The target is the antitoxin Xre/MbcA/ParS-like toxin-binding domain-containing protein from Leeuwenhoekiella.

Target sequence: MKSYKSVEESLSSASVKEEAVAYWRQESLPYQKAKSVLDFLEFNQEESAHFLDVNPSTISRWKSNNGILSKLSSKMIYDVNELIKKGISIFGSEQQFLDWLGTPNQALGNVIPKQMIQDPNGLEYVDEALDALAWGAII

Starting binder sequence: SNLTPEERAEVDRLIAEIVRLKREIFAALKELAARGKLKEEDRKEAFRLLEEFIDMRVKGEATPERVARIKAKFEAIREKLERALQ

Computed backbone of the complex, before any changes:
């Protein structure tokens, strides 16, 4: 089973420190680093374009030439990367987190969290719903 | 929806403070649970307040007054849990 490779974990060992600093500064990402997030979420091209607020043709071009995402698009990838790490940690399983993302959520007014992630304001609400799961799981 | 820009900025500021409080409360809940000292009523109280906060935001009902009241409740829970850790 393939595991999620976070944005910061797609580093070669020789450049780990330099890329960790780039991550902290939220420097613009090449598409190949953003791809792991989009692939984990199982976004098609149209969903990826909507999520990053770009035209689908921009996604095609970035795929062709490993283009550099805008600062705004990169920030969205960084923010979702952090959400994915949190969700996997809470569930202890990538598949269980993915299943949760695809299931209507009562705390979110019966909206599917994965659809809510596609809206910049919606990411914050999904993060809050994950907090509720973590609080409810305290033994 | 009919908040002024100033009211919206105040709501945003208060929410950021609540996010910080939530992190502190979660850490305290985990520590008390690990020590076998977490009271079920305290856990339920914290959880209901978290649900109240989420519901207010999802419904678009956040005003400076409502958010400030919820923040005060989070502060009270944080203080109670910190005392229990002493």
């Amino acid at each position: 089973m393939k595991s999620y490779k976070s944005v910061e974990e797609s580093l070669s060992s020789a450049s780990v420190k330099e890329e960790a600093v780039a991550y902290w500064r939220q420097e613009s990402l090449p598409y190949q680093k953003a791809k792991s997030v989009l692939d984990f979420l199982e976004f098609n091209q149209e969903e990826s374009a909507h999520f990053l607020d770009v035209n689908p043709s921009t996604i095609s071009r970035w795929k062709s030439n490993n283009g550099i995402l805008s600062k705004l698009s990169s920030k969205m990838i960084y923010d979702v990367n952090e959400l994915i790490k949190k969700g996997i940690s809470i569930f202890g399983s990538e598949q269980q987190f993915l299943d949760w993302l695809g299931t209507p959520n009562q705390a979110l007014g019966n909206v599917i969290p994965k659809q809510m992630i596609q809206d910049p304001n919606g990411l914050e609400y999904v993060d809050e719903a994950l907090d509720a799961l973590a609080w409810g799981a305290i033994i | 929806s009919n908040l002024t820009p100033e009211e919206r900025a105040e709501v945003d500021r208060l929410i950021a403070e609540i996010v910080r409080l939530k992190r502190e409360i979660f850490a305290a809940l985990k520590e008390l649970a690990a020590r076998g000292k977490l009271k079920e009523e305290d856990r339920k109280e914290a959880f209901r307040l978290l649900e109240e906060f989420i519901d207010m935001r999802v419904k678009g009902e956040a005003t400076p007054e409502r958010v400030a009241r919820i923040k005060a409740k989070f502060e009270a829970i944080r203080e109670k849990l910190e005392r229990a850790l002493q």

All structures and binding outcomes described here are computed predictions, not laboratory measurements.

## Design 1: K22T and R57G

In the starting binder, the first incumbent, K22 on helix 1 forms salt bridges with target E128 and D131 and rests against target W135. R57 on helix 2 pairs with target E124 and E128 and touches Y125. In our computational screen, K22T with R57G is predicted to weaken binding. The variant cannot be placed reliably on the target, probably because two positive charges facing an acidic surface are gone. Neither mutation is kept.

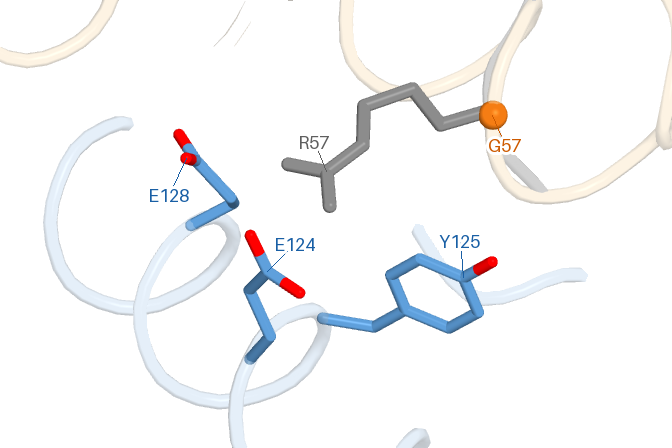
R57G overlaid on the incumbent's pose, with the old residue in gray, the new in orange and target E124, Y125 and E128 in blue. Here and below, any dashes link polar atoms that lie close in one sampled model; the text follows the consensus of the predictions, so the two can differ.

## Design 2: I18L and L50I

Binder I18 on helix 1 has no steady partner, while L50 on helix 2 lies against target D131, A132 and W135. With I18L and L50I, predicted binding weakens, and the incumbent stays. No dependable bound structure emerges. Isoleucine branches closer to the backbone than leucine and may fit poorly at position 50, though I18L could contribute.

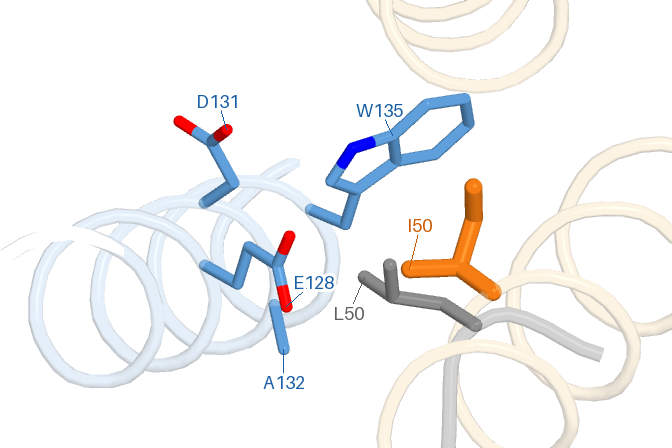
L50I beside target E128, D131, A132 and W135.

## Design 3: F26I

The ring of binder F26, on helix 1, touches target A134, W135 and I138. What happens to predicted binding with F26I is that it falls, so the mutation is dropped. The bound arrangement is uncertain, but the result suggests that hydrophobicity alone is not what this position needs.

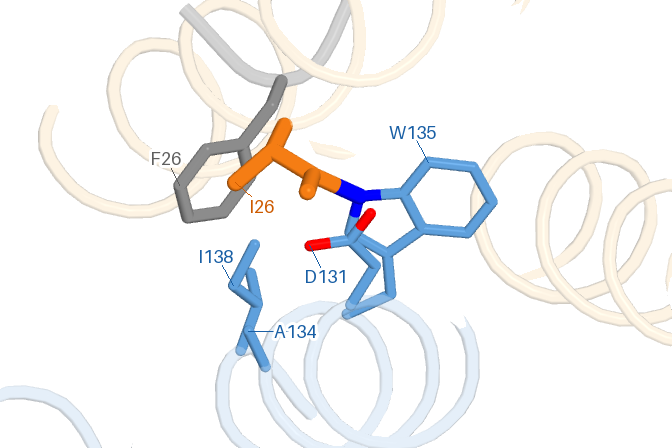
F26I near target D131, A134, W135 and I138.

## Design 4: K22W

K22W puts a large aromatic group in place of the binder lysine that meets target E128, D131 and W135. The computed call is weaker binding than the incumbent's, and lysine stays. The variant finds no convincing placement. Lost salt bridges and added bulk are both plausible causes.

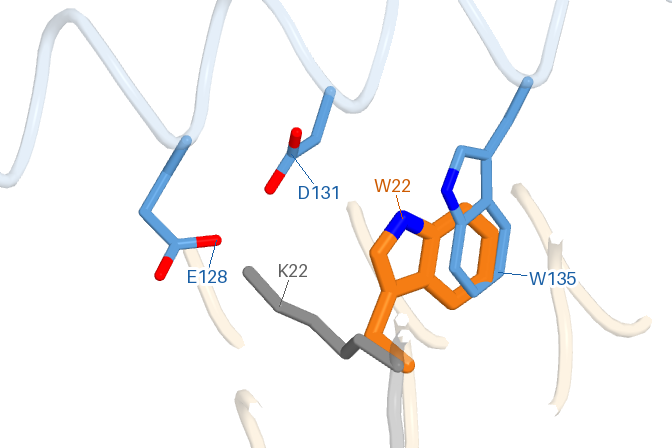
K22W overlaid on the incumbent's pose, with target E128, D131 and W135.

## Design 5: D12E

D12E lengthens an acidic side chain on binder helix 1 that makes no lasting contact with the target. Our screen predicts essentially unchanged binding, and the incumbent stands. The glutamate also finds no steady partner, which probably explains why this conservative exchange matters so little.

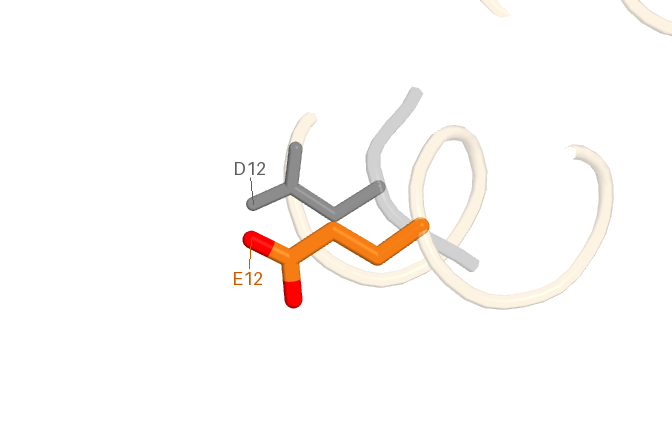
D12E, with no target residue close enough to be drawn.

## Design 6: F26D and D55E

F26D replaces the binder ring that touches target A134, W135 and I138 with a small acid. D55E lengthens a helix 2 residue that has no regular contact. With both mutations, predicted binding improves, and this design becomes the incumbent.

Binder D26 still touches target W135 and now hydrogen-bonds to it, while binder E55 remains unengaged. Elsewhere, binder R43 gains a hydrogen bond to the target W135 backbone. These bonds may outweigh the apparent costs: D26 sits near the like charge of target D131, binder K22 loses its bridge to target E128, and binder L29 leaves target I138. The contacts point to F26D, but the two mutations are not tested separately.

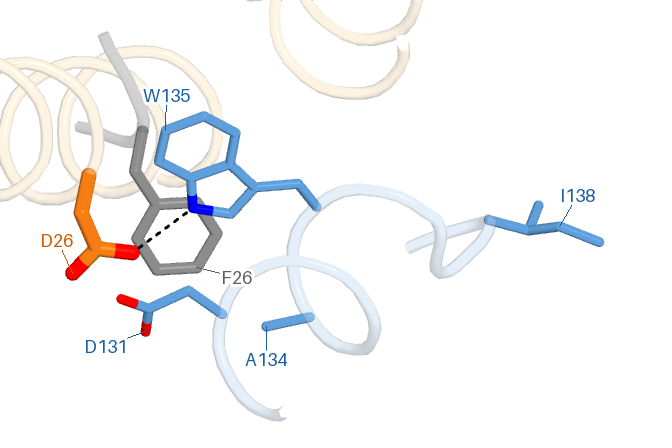
F26D among target D131, A134, W135 and I138.

## Design 7: R43L

R43, on binder helix 2, hydrogen-bonds to the backbone of target W135 and G136. What R43L does to predicted binding is lower it, so arginine is retained. The leucine settles against target W135, I138 and I139, but its side chain cannot donate hydrogen bonds. Nonpolar contact seems an incomplete substitute for them.

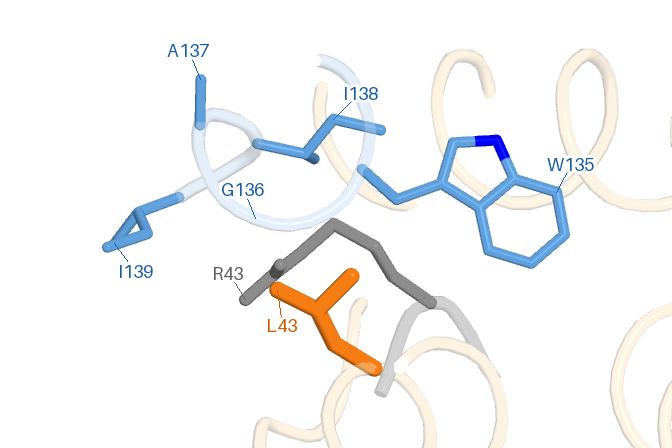
R43L alongside target residues W135 through I139.

## Design 8: R43W and L50I

This design changes binder R43, which bonds to the target backbone at W135 and G136, and binder L50, which touches target D131, A132 and W135. In the screen, R43W with L50I is predicted to weaken binding greatly, and both are discarded. No reliable complex is obtained. Two contacts with target W135 are at risk, and either mutation could account for the loss.

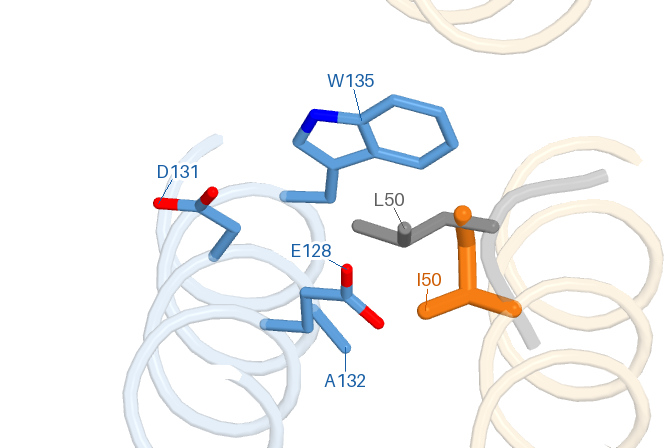
L50I with target E128, D131, A132 and W135.

## Design 9: R43I and V58L

R43I removes the same backbone-binding arginine, while V58L enlarges a binder helix 2 residue that touches target L108. With this pair, modelled binding weakens sharply, leaving the incumbent in place. The new contacts cannot be assigned. Isoleucine's inability to replace the arginine's hydrogen bonds is a likely factor, and crowding at position 58 may add to it.

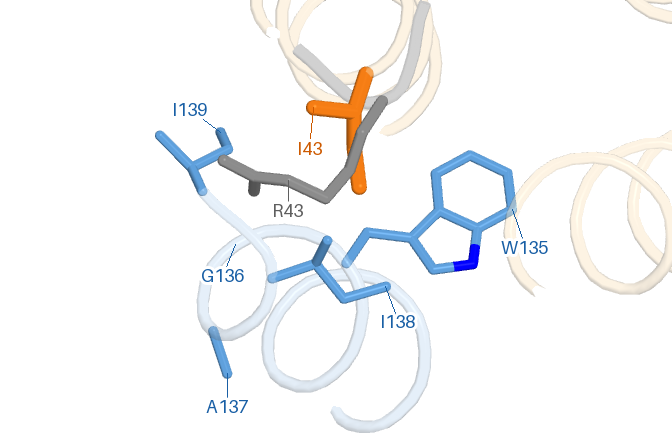
R43I facing target residues W135 through I139.

## Design 10: F47E and R69K

Binder F47 on helix 2 covers target A132, W135 and G136, whereas R69 on binder helix 3 has no steady contact. What follows from F47E and R69K is a steep fall in predicted binding, and neither is adopted. The model gives no trustworthy placement. Burying a carboxylate against a largely nonpolar patch would be costly, making F47E the likelier cause, although it is not isolated.

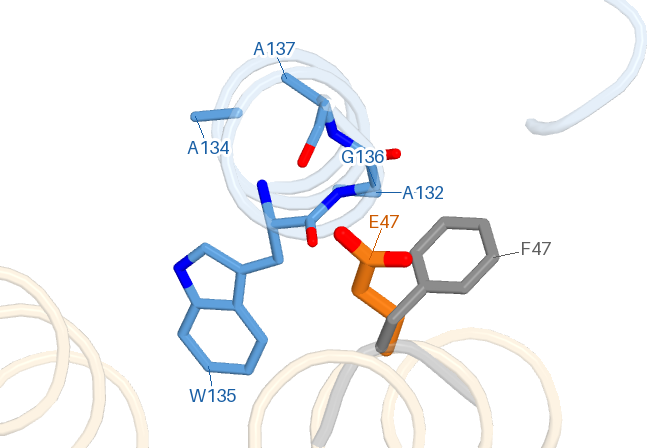
F47E overlaid on the incumbent's pose, near target A132, W135 and G136.

## Design 11: I54Y

I54, on binder helix 2, fits against target A107 and E128. For I54Y, the prediction is much weaker binding than the incumbent's, so isoleucine remains. No clear binding mode appears. The tyrosine ring may be too large for a site bordered by both a target loop and a target helix.

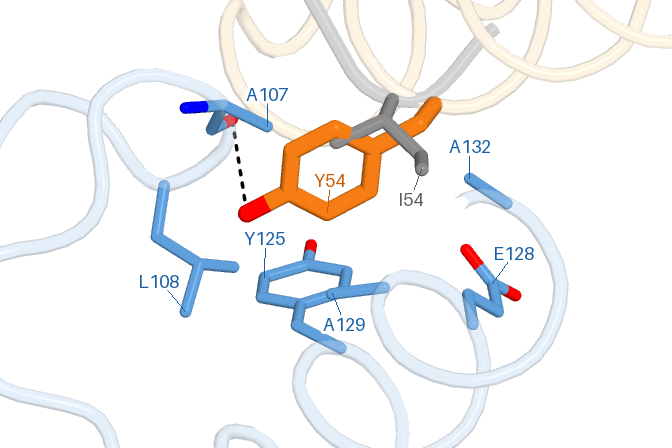
I54Y amid target A107, L108, Y125, E128, A129 and A132.

## Design 12: K22I and R43E

In the incumbent, K22 pairs with target D131 and touches W135, while R43 bonds to the target backbone. Our screen predicts that K22I with R43E weakens binding severely, and the pair is set aside. The bound geometry is unresolved. Exchanging two positive side chains for a neutral and a negative one probably suits this acidic surface poorly, and it also removes hydrogen-bond donors.

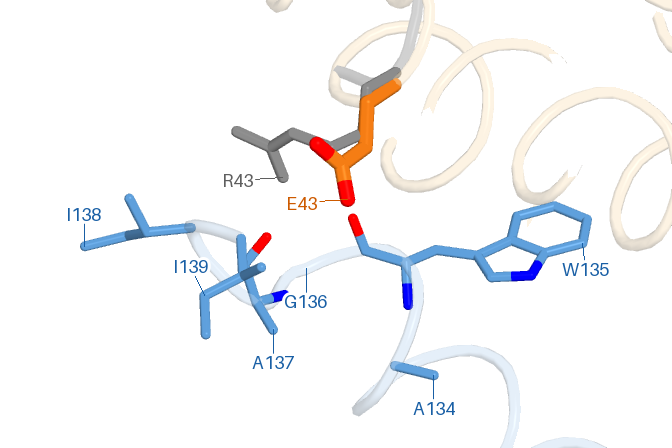
R43E overlaid on the incumbent's pose, beside target residues A134 through I139.

## Design 13: R57Q

Binder R57 forms salt bridges with target E124 and E128 and leans on Y125. With R57Q alone, predicted binding drops steeply, and arginine stays. The variant has no well-defined position on the target. Glutamine is polar but shorter and uncharged, so the site appears to need charge, reach or both, in keeping with design 1.

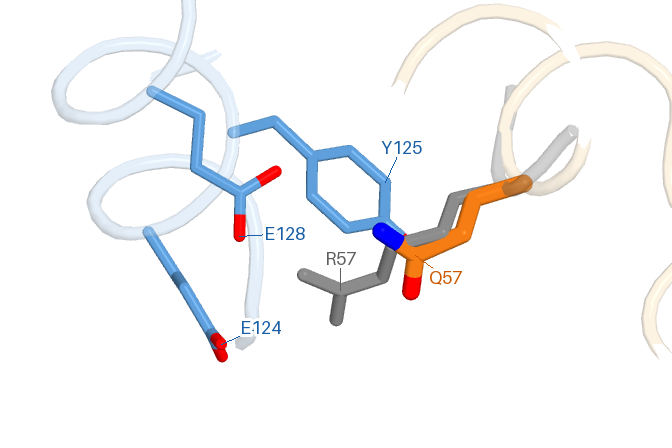
R57Q overlaid on the incumbent's pose, with target E124, Y125 and E128.

## Design 14: R43S

R43S leaves a small hydroxyl side chain where the binder's arginine reaches the backbone of target W135 and G136. What happens to computed binding is that it falls a long way, and the incumbent holds. No credible complex is available to inspect. Serine can donate a hydrogen bond, but it is probably too short to span this gap.

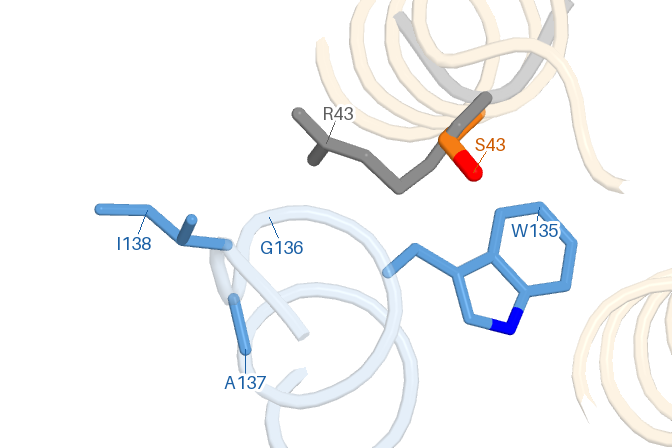
R43S overlaid on the incumbent's pose, near target residues W135 through I138.

## Design 15: R43W

Here R43W replaces the binder's backbone-bonding arginine while L50 stays intact. The computed verdict is far weaker binding than the incumbent's, and the mutation is rejected. Again the placement is uncertain. A rigid indole apparently cannot stand in for a flexible, charged donor. R43W alone could therefore explain design 8, which says little about L50I.

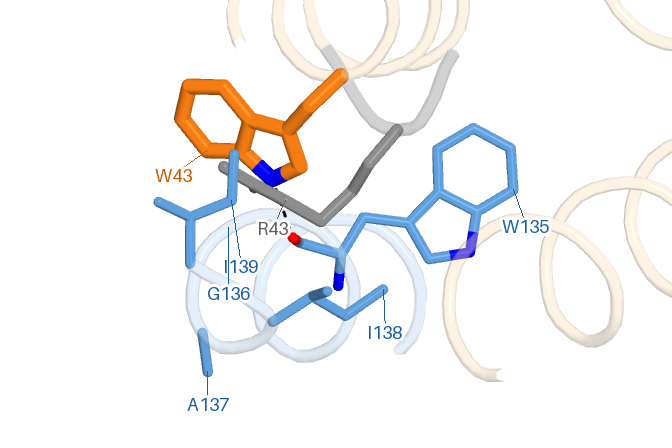
R43W next to target residues W135 through I139.

## Design 16: I25Q

I25, on binder helix 1, has one target partner, W135. In the screen, I25Q is predicted to weaken binding greatly, so isoleucine is kept. No settled bound structure results. A polar amide probably disrupts the nonpolar lining around the target tryptophan, and it may also disturb the binder's own packing.

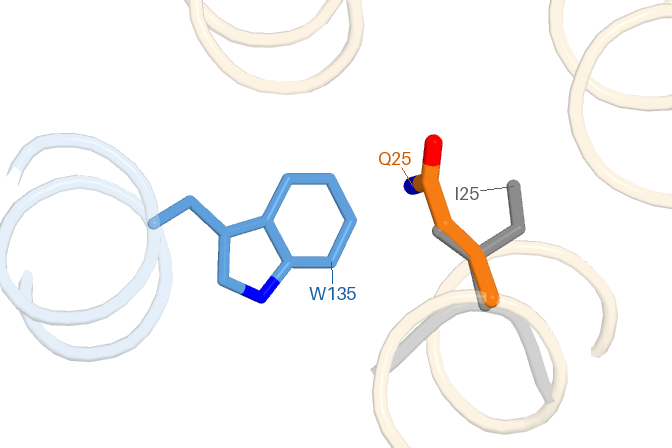
I25Q overlaid on the incumbent's pose, beside target W135.

## Design 17: V19K

V19, on binder helix 1, only grazes target E124 and E128. With V19K, predicted binding improves greatly, and the mutation joins F26D and D55E in a new incumbent.

The lysine forms a salt bridge with target E124. Binder K22 also gains packing against target D131, and binder E51 against target A107, although binder R43 gives up its bond to the target W135 backbone. The likely lesson is that a short nonpolar residue at the edge of an acidic patch leaves an interaction unused, which a longer, positive side chain can supply.

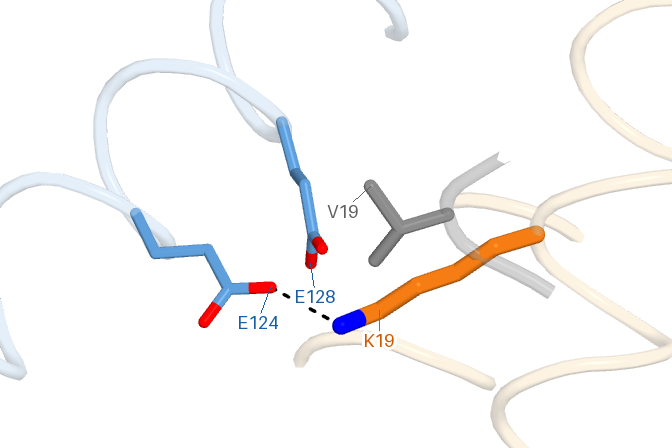
V19K facing target E124 and E128.

## Design 18: L50K and I54T

On binder helix 2, L50 touches target D131, A132 and W135, and I54 touches target E128. What L50K and I54T do to predicted binding is cut it sharply, so neither goes forward. Their contacts cannot be modelled with confidence. Both make a nonpolar face more polar. Even with target acids nearby, a lysine enclosed at position 50 may lose more by shedding water than it gains from charge attraction.

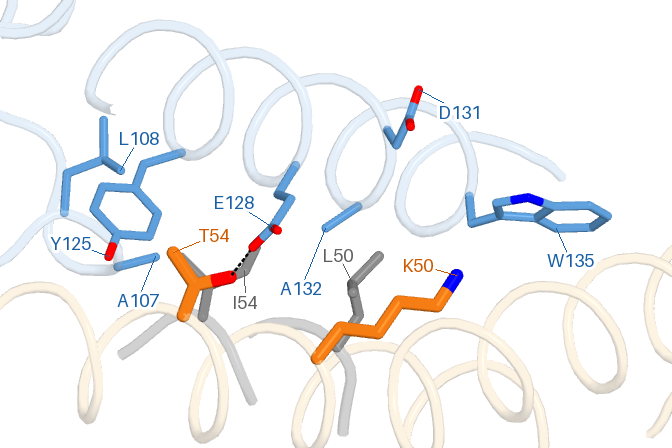
L50K and I54T with target A107, L108, Y125, E128, D131, A132 and W135.

## Design 19: L38I and F47A

L38, in a binder loop, touches target I138, and binder F47 lies over target A132, W135 and G136. For L38I with F47A, the computed call is stronger binding than the incumbent's, and both are carried forward.

Binder I38 has no steady contact, and A47 touches only target W135. Binder R43 gains a hydrogen bond to the backbone of target A137, while binder R57 loses its bridge to target E124 and binder V58 parts from target L108. Removing the ring may let helix 2 settle differently without burying a charge, as F47E might. The contacts do not fully explain the gain, however, and neither mutation can be credited alone.

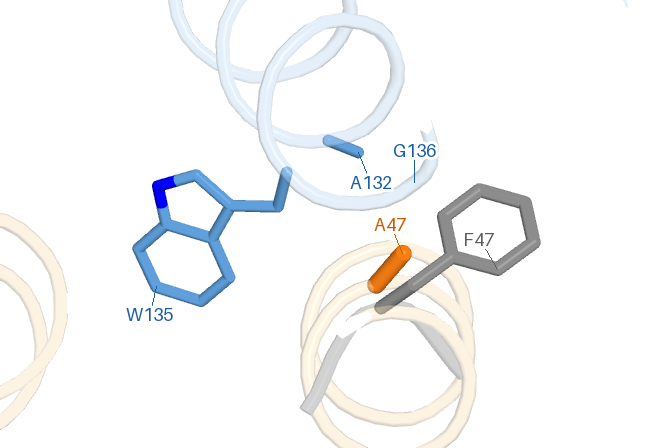
F47A beside target A132, W135 and G136.

## What the target asks of a binder

Design 19 is the best overall. It carries V19K, F26D, L38I, F47A and D55E, has a confidently modelled interface, and is predicted to bind far better than the starting binder.

Final binder sequence: SNLTPEERAEVDRLIAEIKRLKREIDAALKELAARGKIKEEDRKEAARLLEEFIEMRVKGEATPERVARIKAKFEAIREKLERALQ

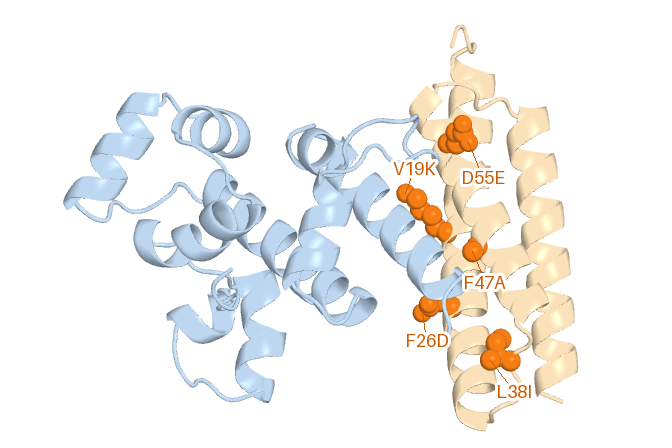
The final complex, with the target in pale blue, the binder in pale orange and side chains that differ from the start as orange spheres.

The predictions favor a binder that surrounds target W135 with nonpolar side chains, here I25, L29, A46, A47 and L50, and offers it a hydrogen bond from D26. Aromatic rings at binder positions 26 and 47 appear dispensable, although each favorable replacement comes with a second mutation. At binder position 43, arginine is preferred over every alternative tried, probably because it reaches the target backbone around G136 and A137.

Along the target's acidic helix, the predictions favor long, positive side chains: binder K19 for target E124, K22 for target D131 and R57 for target E128. Binder position 54 appears suited to a medium-sized aliphatic residue.

They argue against removing those positive groups, and against isoleucine at binder position 26, a polar amide at 25 or a large ring at 54. On the less certain evidence of paired mutations, they also favor keeping leucine at 50 and avoiding an acid at 47.